The surface we are looking at is mostly helix, a patch of leucine, valine and proline edged by a histidine, glutamates and short loops. It belongs to a bacterial DUF5615 domain-containing protein, and the binder covering it is a nanobody. Every structure and binding effect here is computed, not measured.

Here is the target: MKFLADENVPLPSAVLLRHLGWNVRHIAEDCPSEKDSAVMKIARDEERILITFDRDYGELIFKRMLPSPAGIIYLRFEPYYPSEAGEIIAGLIETGKINFMGKFTVIRNDGHIRQRPLPV

And here is the starting nanobody: QVQLVETGGGLVQAGGSLRLSCAASGNIKKINVFGWYRQAPGKQRELVAAITPFGNARYADSVQGRFTISRDNAKNAVYLQMNSLTPEDTAVYFCNAVDVDSPNSNTPDEYWGQGTQVTVSS

Co-folded model of the target and the binder:
């Protein structure tokens, strides 16, 4: 399972996940200021689960029908500290109850999680 | 400066157990991830286990079910309980600590211990 963190994800969350042994790429390290469509293409081509705070990726997938990455995690909350997103994702994986592959996953600040299958 | 001191290494028979401890001291702000790494002679250092402040842990496949990582946030300490040891577990074990929420969010603070030898005889 591999991840791509969008530019709006604080780097400390990506670094935390890396220190837990996950393969995590961060857009700001390689490709700063990339467009959402280019970010999604990178995630698809490298078979990565995209992590983002940007609500617009749902439109790109479900309305504009752009090709899907391995998964999308949409964080719909305002973090209290930079590593919080990484901590939440790590905890969800540890439970063994959530599969991010092939899913558009919405995570809210109250802990509610909603998943939809990605098209195709 | 943060210093990490490992203890609990030594010689043990195959099938035995050891408990490693690592305490962080010095100018500590926050430690997000504690980790245990190991390096056998002629091999690269590999992750054994890592743990977050909320107790979310991950293990290398080779140690899953035999090793348990835990931490004491009040003492800034991390532990590795190693059960059912085999000669393949023989290595120098290193404590690692990372503060990813440092004032410079682009350059996390990372600290390493000096290592403790674990030798498992057959």
């Amino acid at each position: 399972m591999k991840f791509l963190a969008d530019e709006n994800v604080p780097l400390p969350s990506a670094v935390l996940l890396r220190h837990l042994g996950w393969n995590v790429r961060h857009i700001a390290e390689d490709c700063p200021s990339e467009k959402d469509s280019a970010v999604m293409k990178i995630a698809r081509d490298e078979e990565r689960i995209l992590i983002t705070f940007d609500r617009d990726y749902g439109e790109l997938i479900f309305k504009r029908m752009l090709p899907s990455p391995a998964g999308i995690i949409y964080l719909r909350f305002e973090p209290y500290y930079p590593s919080e997103a990484g901590e939440i994702i790590a905890g969800l994986i540890e439970t063994g109850k959530i599969n991010f592959m092939g899913k558009f996953t919405v995570i809210r600040n109250d802990g509610h999680i909603r998943q939809r299958p990605l098209p195709v | 400066q943060v210093q990490l001191v490992e203890t609990g290494g030594g010689l043990v028979q195959a099938g035995g157990s050891l408990r490693l401890s690592c305490a962080a001291s010095g100018n500590i702000k926050k430690i997000n991830v504690f980790g245990w790494y190991r390096q056998a002679p002629g091999k690269q250092r590999e992750l054994v286990a890592a743990i977050t402040p909320f107790g979310n842990a991950r293990y290398a496949d080779s140690v899953q079910g035999r090793f348990t990582i835990s931490r004491d946030n009040a003492k800034n300490a991390v532990y590795l309980q190693m059960n059912s040891l085999t000669p393949e577990d023989t290595a120098v074990y290193f404590c690692n600590a990372v503060d990813v929420d440092s004032p410079n969010s682009n350059t996390p603070d990372e600290y390493w211990g000096q290592g403790t030898q674990v030798t498992v005889s057959s």

Numbering runs sequentially along each chain, not by an antibody scheme. Each design alters the baseline, the best nanobody so far.

We begin with I51L in CDR2, where Ile51 only grazes the target's Leu20. Predicted affinity falls, so the baseline stays. The variant cannot be placed reliably on the target, and so marginal a contact does not explain why.

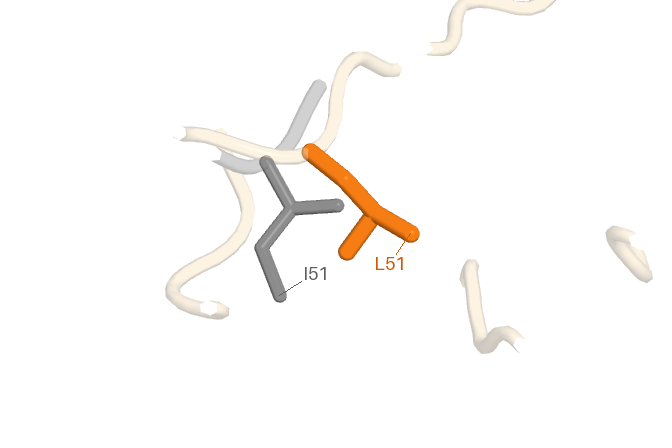
I51L, with the old side chain gray and the new one orange; target residues, blue in the close-ups, are here too distant to be drawn. The close-ups each come from a single predicted structure, whose polar contacts are dashed; only those that persist from model to model count as bonds in the text.

Next comes R58W+S105T. The binder's Arg58 hydrogen-bonds to the target backbone at Leu20 and Gly21 and lies against Gly21 and Trp22, while Ser105, in CDR3, meets the target's Pro12. The pair is predicted to destabilize the complex, and is dropped. No dependable arrangement emerges. Tryptophan may be unable to reproduce arginine's hydrogen bonds, though either change could be responsible.

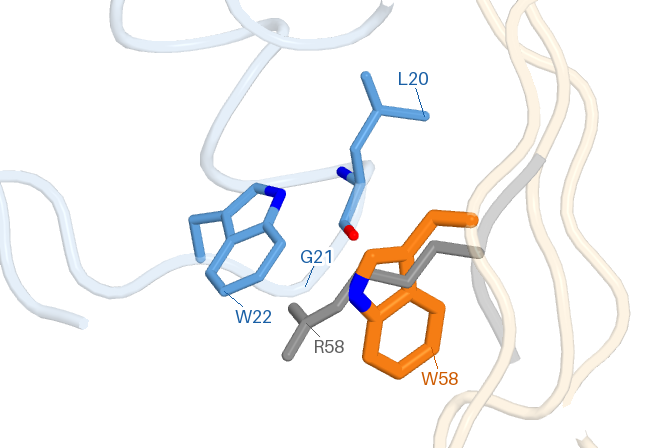
R58W beside the target's Leu20, Gly21 and Trp22.

V98R replaces a CDR3 valine resting on the target's His19. This is expected to reduce affinity, and valine stays. The binding geometry becomes uncertain, perhaps because a long, charged side chain suits this compact contact poorly.

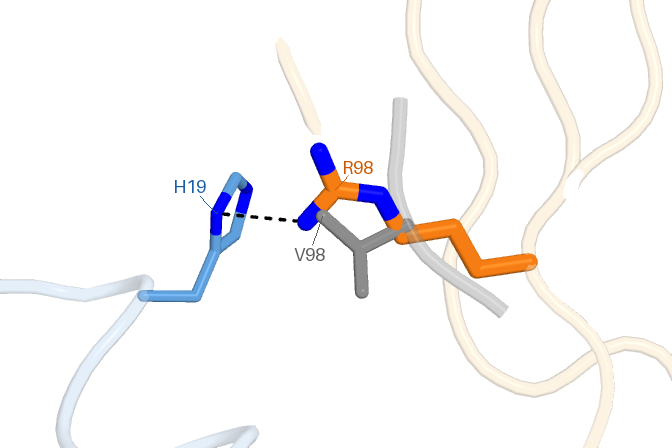
V98R with the target's His19.

Now consider V33L+N56G. Val33, in CDR1, touches the target's Leu16 and His19; Asn56, in CDR2, hydrogen-bonds to the target's Glu87 and sits against Gly91. Predicted affinity falls, leaving the baseline as it is. We get no trustworthy contacts to inspect. Leucine might crowd its neighbors, or glycine's lack of a side chain might cost the hydrogen bond.

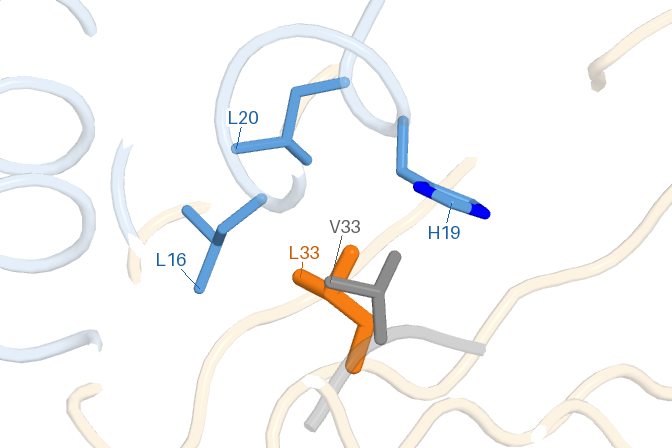
V33L among the target's Leu16, His19 and Leu20.

F54Y+V100I involves two loops. Phe54 in CDR2 leans on the target's Glu87, and Val100 in CDR3 covers the target's Pro12, Val15 and Leu16. Together the changes are expected to reduce affinity, and neither is kept. Each adds little bulk, but without a settled model the cause stays open.

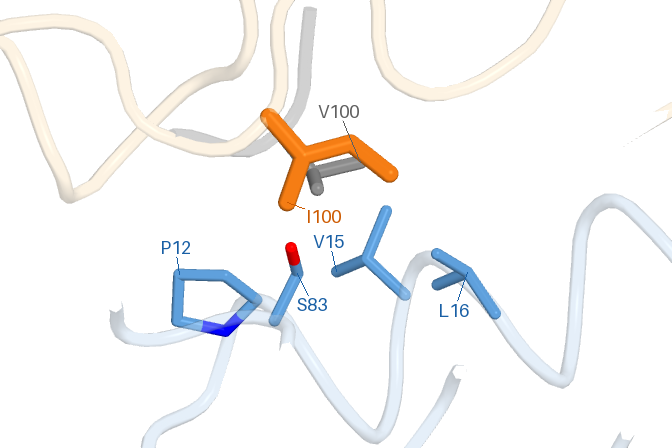
V100I near the target's Pro12, Val15, Leu16 and Ser83.

With R58K, lysine replaces the arginine that bonds to the target backbone at Leu20 and Gly21. The change is predicted to destabilize the complex, so arginine remains. The variant finds no convincing placement. Positive charge alone seems insufficient; arginine's flat guanidinium group can donate hydrogen bonds across a wider span than lysine's amine.

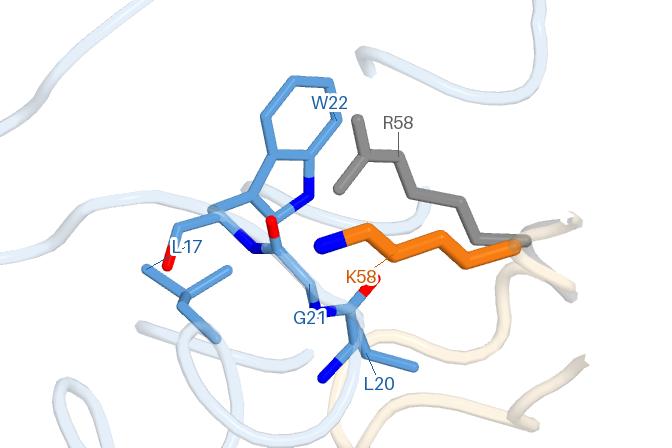
R58K laid onto the earlier design's pose, with the target's Leu17, Leu20, Gly21 and Trp22.

S105E puts glutamate in place of the CDR3 serine beside the target's Pro12. Predicted affinity rises, and this becomes the baseline. Glu105 itself makes no persistent contact with the target. Elsewhere, the binder's Thr52 gains contact with the target's Leu16, and the binder's Asp101 loses its hydrogen bond to the target backbone at Ser83. These shifts do not clearly explain the gain.

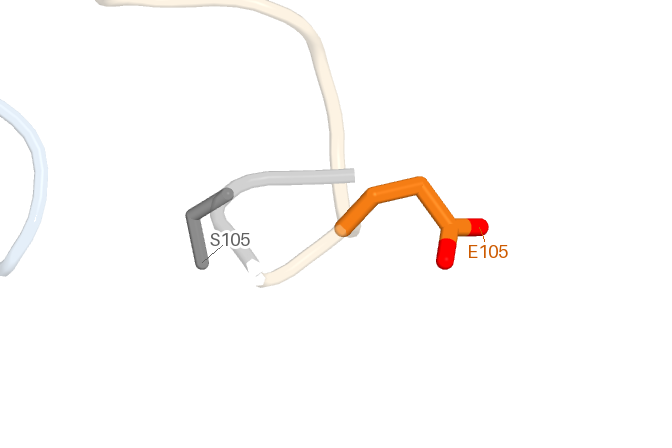
S105E, with the old binder laid onto the new pose and no target residue near enough to draw.

In CDR2 we turn to T52F+G55F. Thr52 lies against the target's Leu16, Leu20 and Glu87 and hydrogen-bonds to that glutamate; the binder's Gly55 just brushes the target's Glu94. Predicted affinity falls sharply, and the design is set aside. It yields no reliable complex. Two large rings may not fit here, and phenylalanine lacks threonine's hydroxyl.

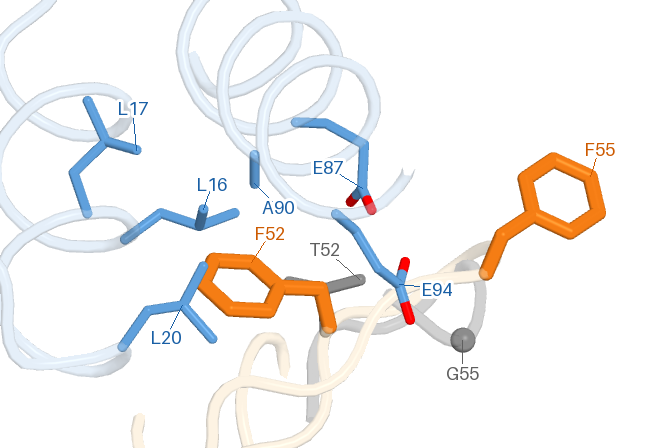
T52F+G55F laid onto the earlier design's pose, with target residues including Leu16, Leu20, Glu87 and Glu94.

The same loop carries I51F+F54R. Ile51 hardly reaches the target's Leu20, while the binder's Phe54 now rests on the target's Tyr81 and Glu87. This pair is expected to reduce affinity greatly, so the baseline holds. We might imagine arginine pairing with Glu87, but there is no credible structure to support that, and the two effects cannot be separated.

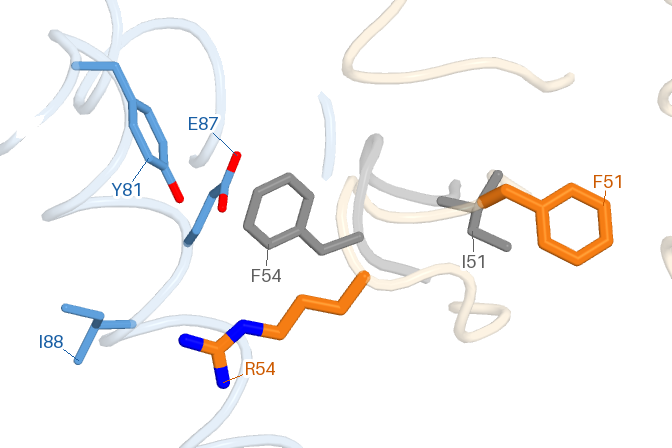
I51F+F54R with the target's Tyr81, Glu87 and Ile88.

What about F54L+V100F? In the baseline, the binder's Phe54 meets the target's Tyr81 and Glu87, and its Val100 meets the target's Val15. The combination is predicted to stabilize the complex, and both changes go forward. Leu54 keeps the Glu87 contact, while Phe100 reaches the target's Pro12 as well as Val15. The ring plausibly covers this nonpolar patch more fully, though leucine may contribute too.

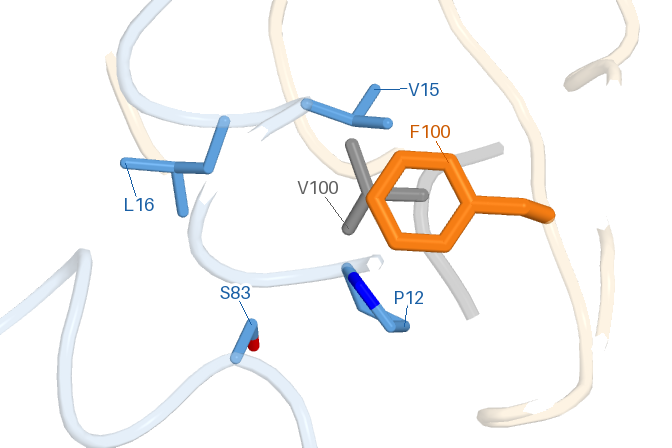
V100F beside the target's Pro12, Val15, Leu16 and Ser83.

A57T alters a CDR2 alanine whose backbone hydrogen-bonds to the target's Glu94. Here predicted affinity falls steeply, and alanine is retained. Yet Thr57 preserves that bond and adds a side-chain hydrogen bond to Glu94. The contacts do not account for the loss, a reminder that an added hydrogen bond guarantees nothing.

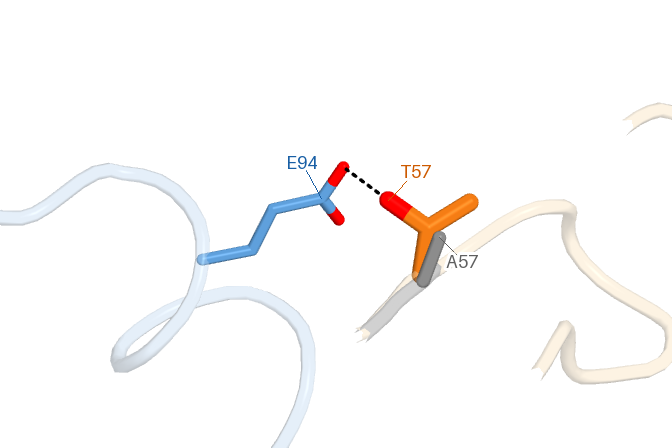
A57T with the target's Glu94.

Back in CDR3 we have N106I+P108Y. Asn106 skims the target's Leu11, and the binder's Pro108 sits on the target's Val15. These changes are expected to enhance affinity greatly, giving a new baseline. Ile106 still only skims Leu11, whereas Tyr108 lies across Leu11 and Val15. The binder's Phe100 also reaches Leu11, and its Asn32 gains a hydrogen bond to the target backbone at Pro12 and contact with Leu16. Broader coverage of the nonpolar helix face is a likely reason, although neither change is tested alone.

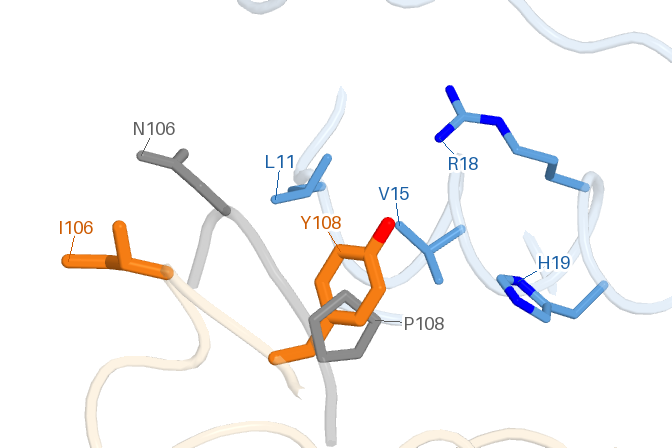
N106I+P108Y alongside the target's Leu11, Val15, Arg18 and His19.

N56R+R58I takes us to CDR2. Asn56 hydrogen-bonds to both backbone and side chain of the target's Glu87 and touches Ala90 and Gly91. The binder's Arg58 bonds to the target backbone at Leu20 and Gly21 and lies along Leu20 and Trp22. The design is predicted to destabilize the complex severely, and is discarded. Its placement is unresolved. Isoleucine's side chain cannot hydrogen-bond, and the new arginine may be too long.

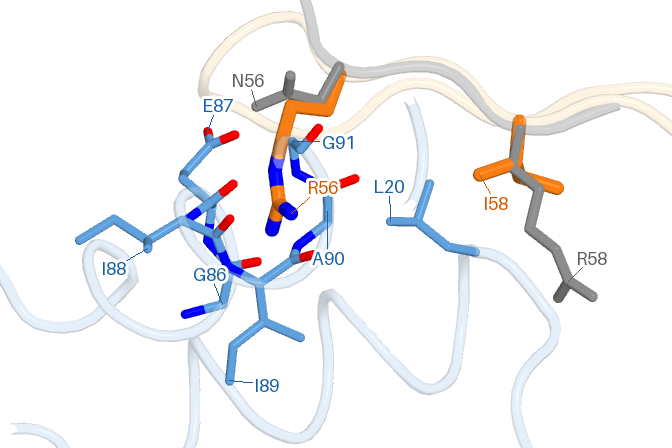
N56R+R58I laid onto the earlier design's pose, with target residues including Leu20, Glu87, Ala90 and Gly91.

R58D reverses the charge of the residue facing the target's Leu20, Gly21 and Trp22. Predicted affinity falls a long way, so arginine stays. No clear binding mode appears. Aspartate is short and cannot donate hydrogen bonds to backbone carbonyls, which probably matters here.

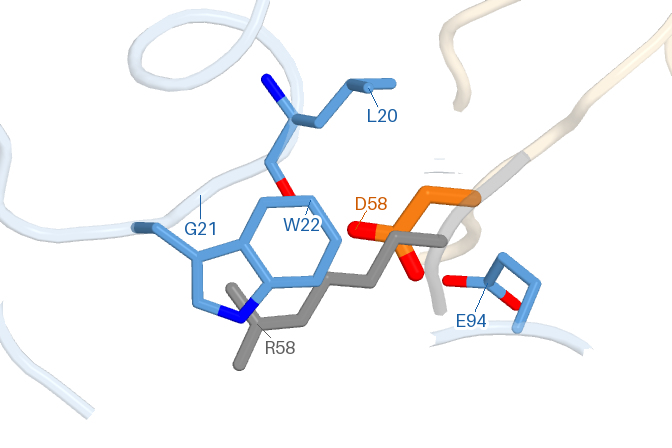
R58D near the target's Leu20, Gly21, Trp22 and Glu94.

V33M+R58I changes the CDR1 valine touching the target's Leu16 and His19, along with the arginine bonded to the target's Leu20 and Gly21. It is expected to reduce affinity substantially and is not kept. The modelled complex is too uncertain to read. Losing arginine's hydrogen bonds is a plausible cause, while methionine's own effect is unknown.

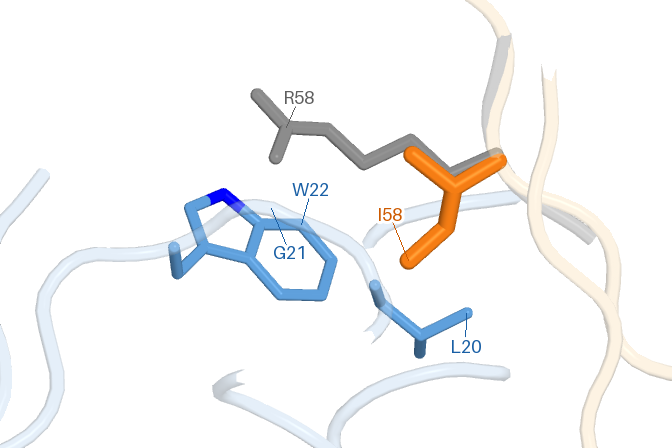
R58I laid onto the earlier design's pose, beside the target's Leu20, Gly21 and Trp22.

Now take L54Y+V98T. The binder's Leu54 touches the target's Glu87 and hydrogen-bonds to it through its own backbone; the binder's Val98 rests against the target's His19. Predicted affinity falls markedly, and the baseline stands. With no secure placement, we can only suggest that tyrosine fits poorly or that threonine makes a nonpolar contact too polar.

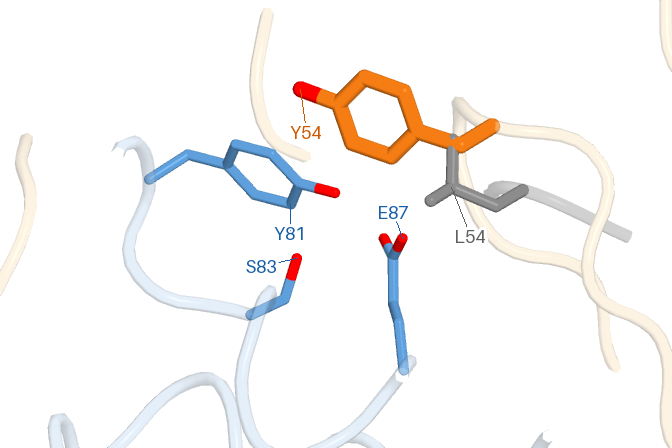
L54Y with the target's Tyr81, Ser83 and Glu87.

P53L replaces a CDR2 proline in glancing contact with the target's Leu16 and Glu87. It is predicted to destabilize the complex strongly, so proline remains. Leu53 merely brushes Glu87. The binder's Leu47 and Phe100 gain contacts with the target's Leu20 and Ser83, respectively, but its Asn32 lets go of the target's Pro12 and Leu16, and its Val33 leaves the target's His19. Proline may hold the loop in a shape that seats neighboring CDR1.

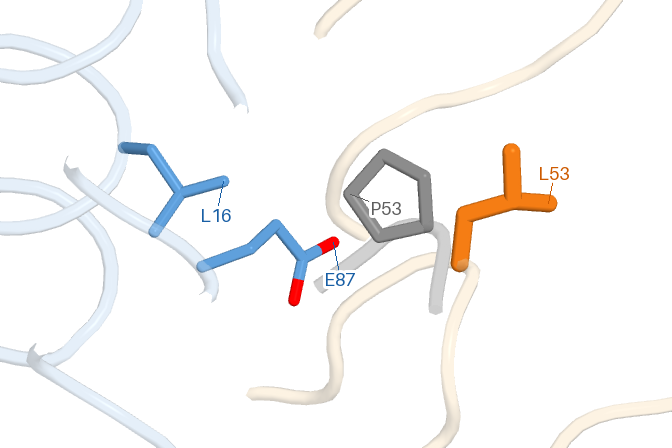
P53L near the target's Leu16 and Glu87.

N56H exchanges the CDR2 asparagine that hydrogen-bonds to the target's Glu87 and touches Ala90 and Gly91. The change is expected to enhance affinity, and it is kept. His56 lies against all three residues and hydrogen-bonds to the target's Glu94 instead. Its ring appears to cover the helix while reaching a different acidic partner.

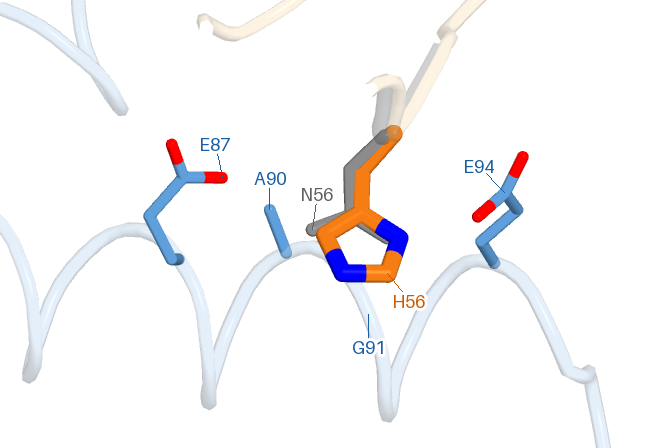
N56H with the target's Glu87, Ala90, Gly91 and Glu94.

That makes F54L+N56H+V100F+S105E+N106I+P108Y the best design overall, with a confidently modelled interface and predicted affinity far above the start.

Its sequence is: QVQLVETGGGLVQAGGSLRLSCAASGNIKKINVFGWYRQAPGKQRELVAAITPLGHARYADSVQGRFTISRDNAKNAVYLQMNSLTPEDTAVYFCNAVDFDSPNEITYDEYWGQGTQVTVSS

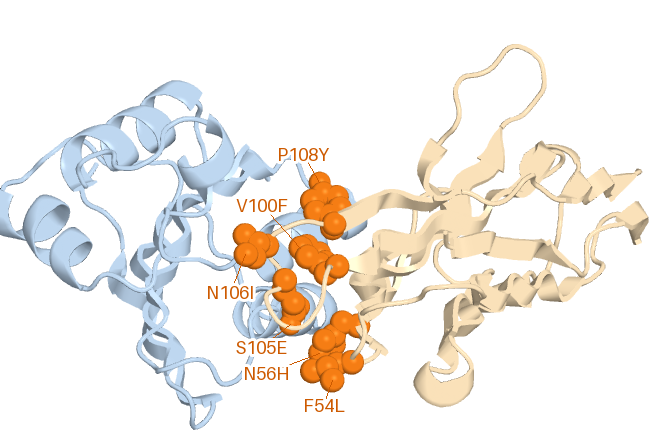
The whole final complex, with the target pale blue, the binder pale orange and side chains that differ from the start as orange spheres.

So what does this target want? Over its Leu11, Pro12 and Val15, the predictions favor broad nonpolar coverage, supplied by the binder's aromatic Phe100 and Tyr108, each introduced with a partner change. They also favor glutamate at binder position 105, which in the final model touches the target's Pro12 and Pro82, though the reason is unclear. Around the target's Leu16, His19 and Leu20, the favored binder keeps compact Asn32, Val33, Ala50, Thr52 and Val98, with its Glu110 hydrogen-bonding to that histidine.

Along the target's Glu87 and Glu94, the predictions favor hydrogen bonds from the binder's Thr52 and His56 and from the backbone of its Leu54 and Ala57. For the target backbone at Leu20 and Gly21, they favor arginine at binder position 58, where even lysine falls short. They argue against replacing that arginine, and against leucine at binder positions 51 or 53, threonine at 57, arginine at 98, or large rings at 52 and 55 together.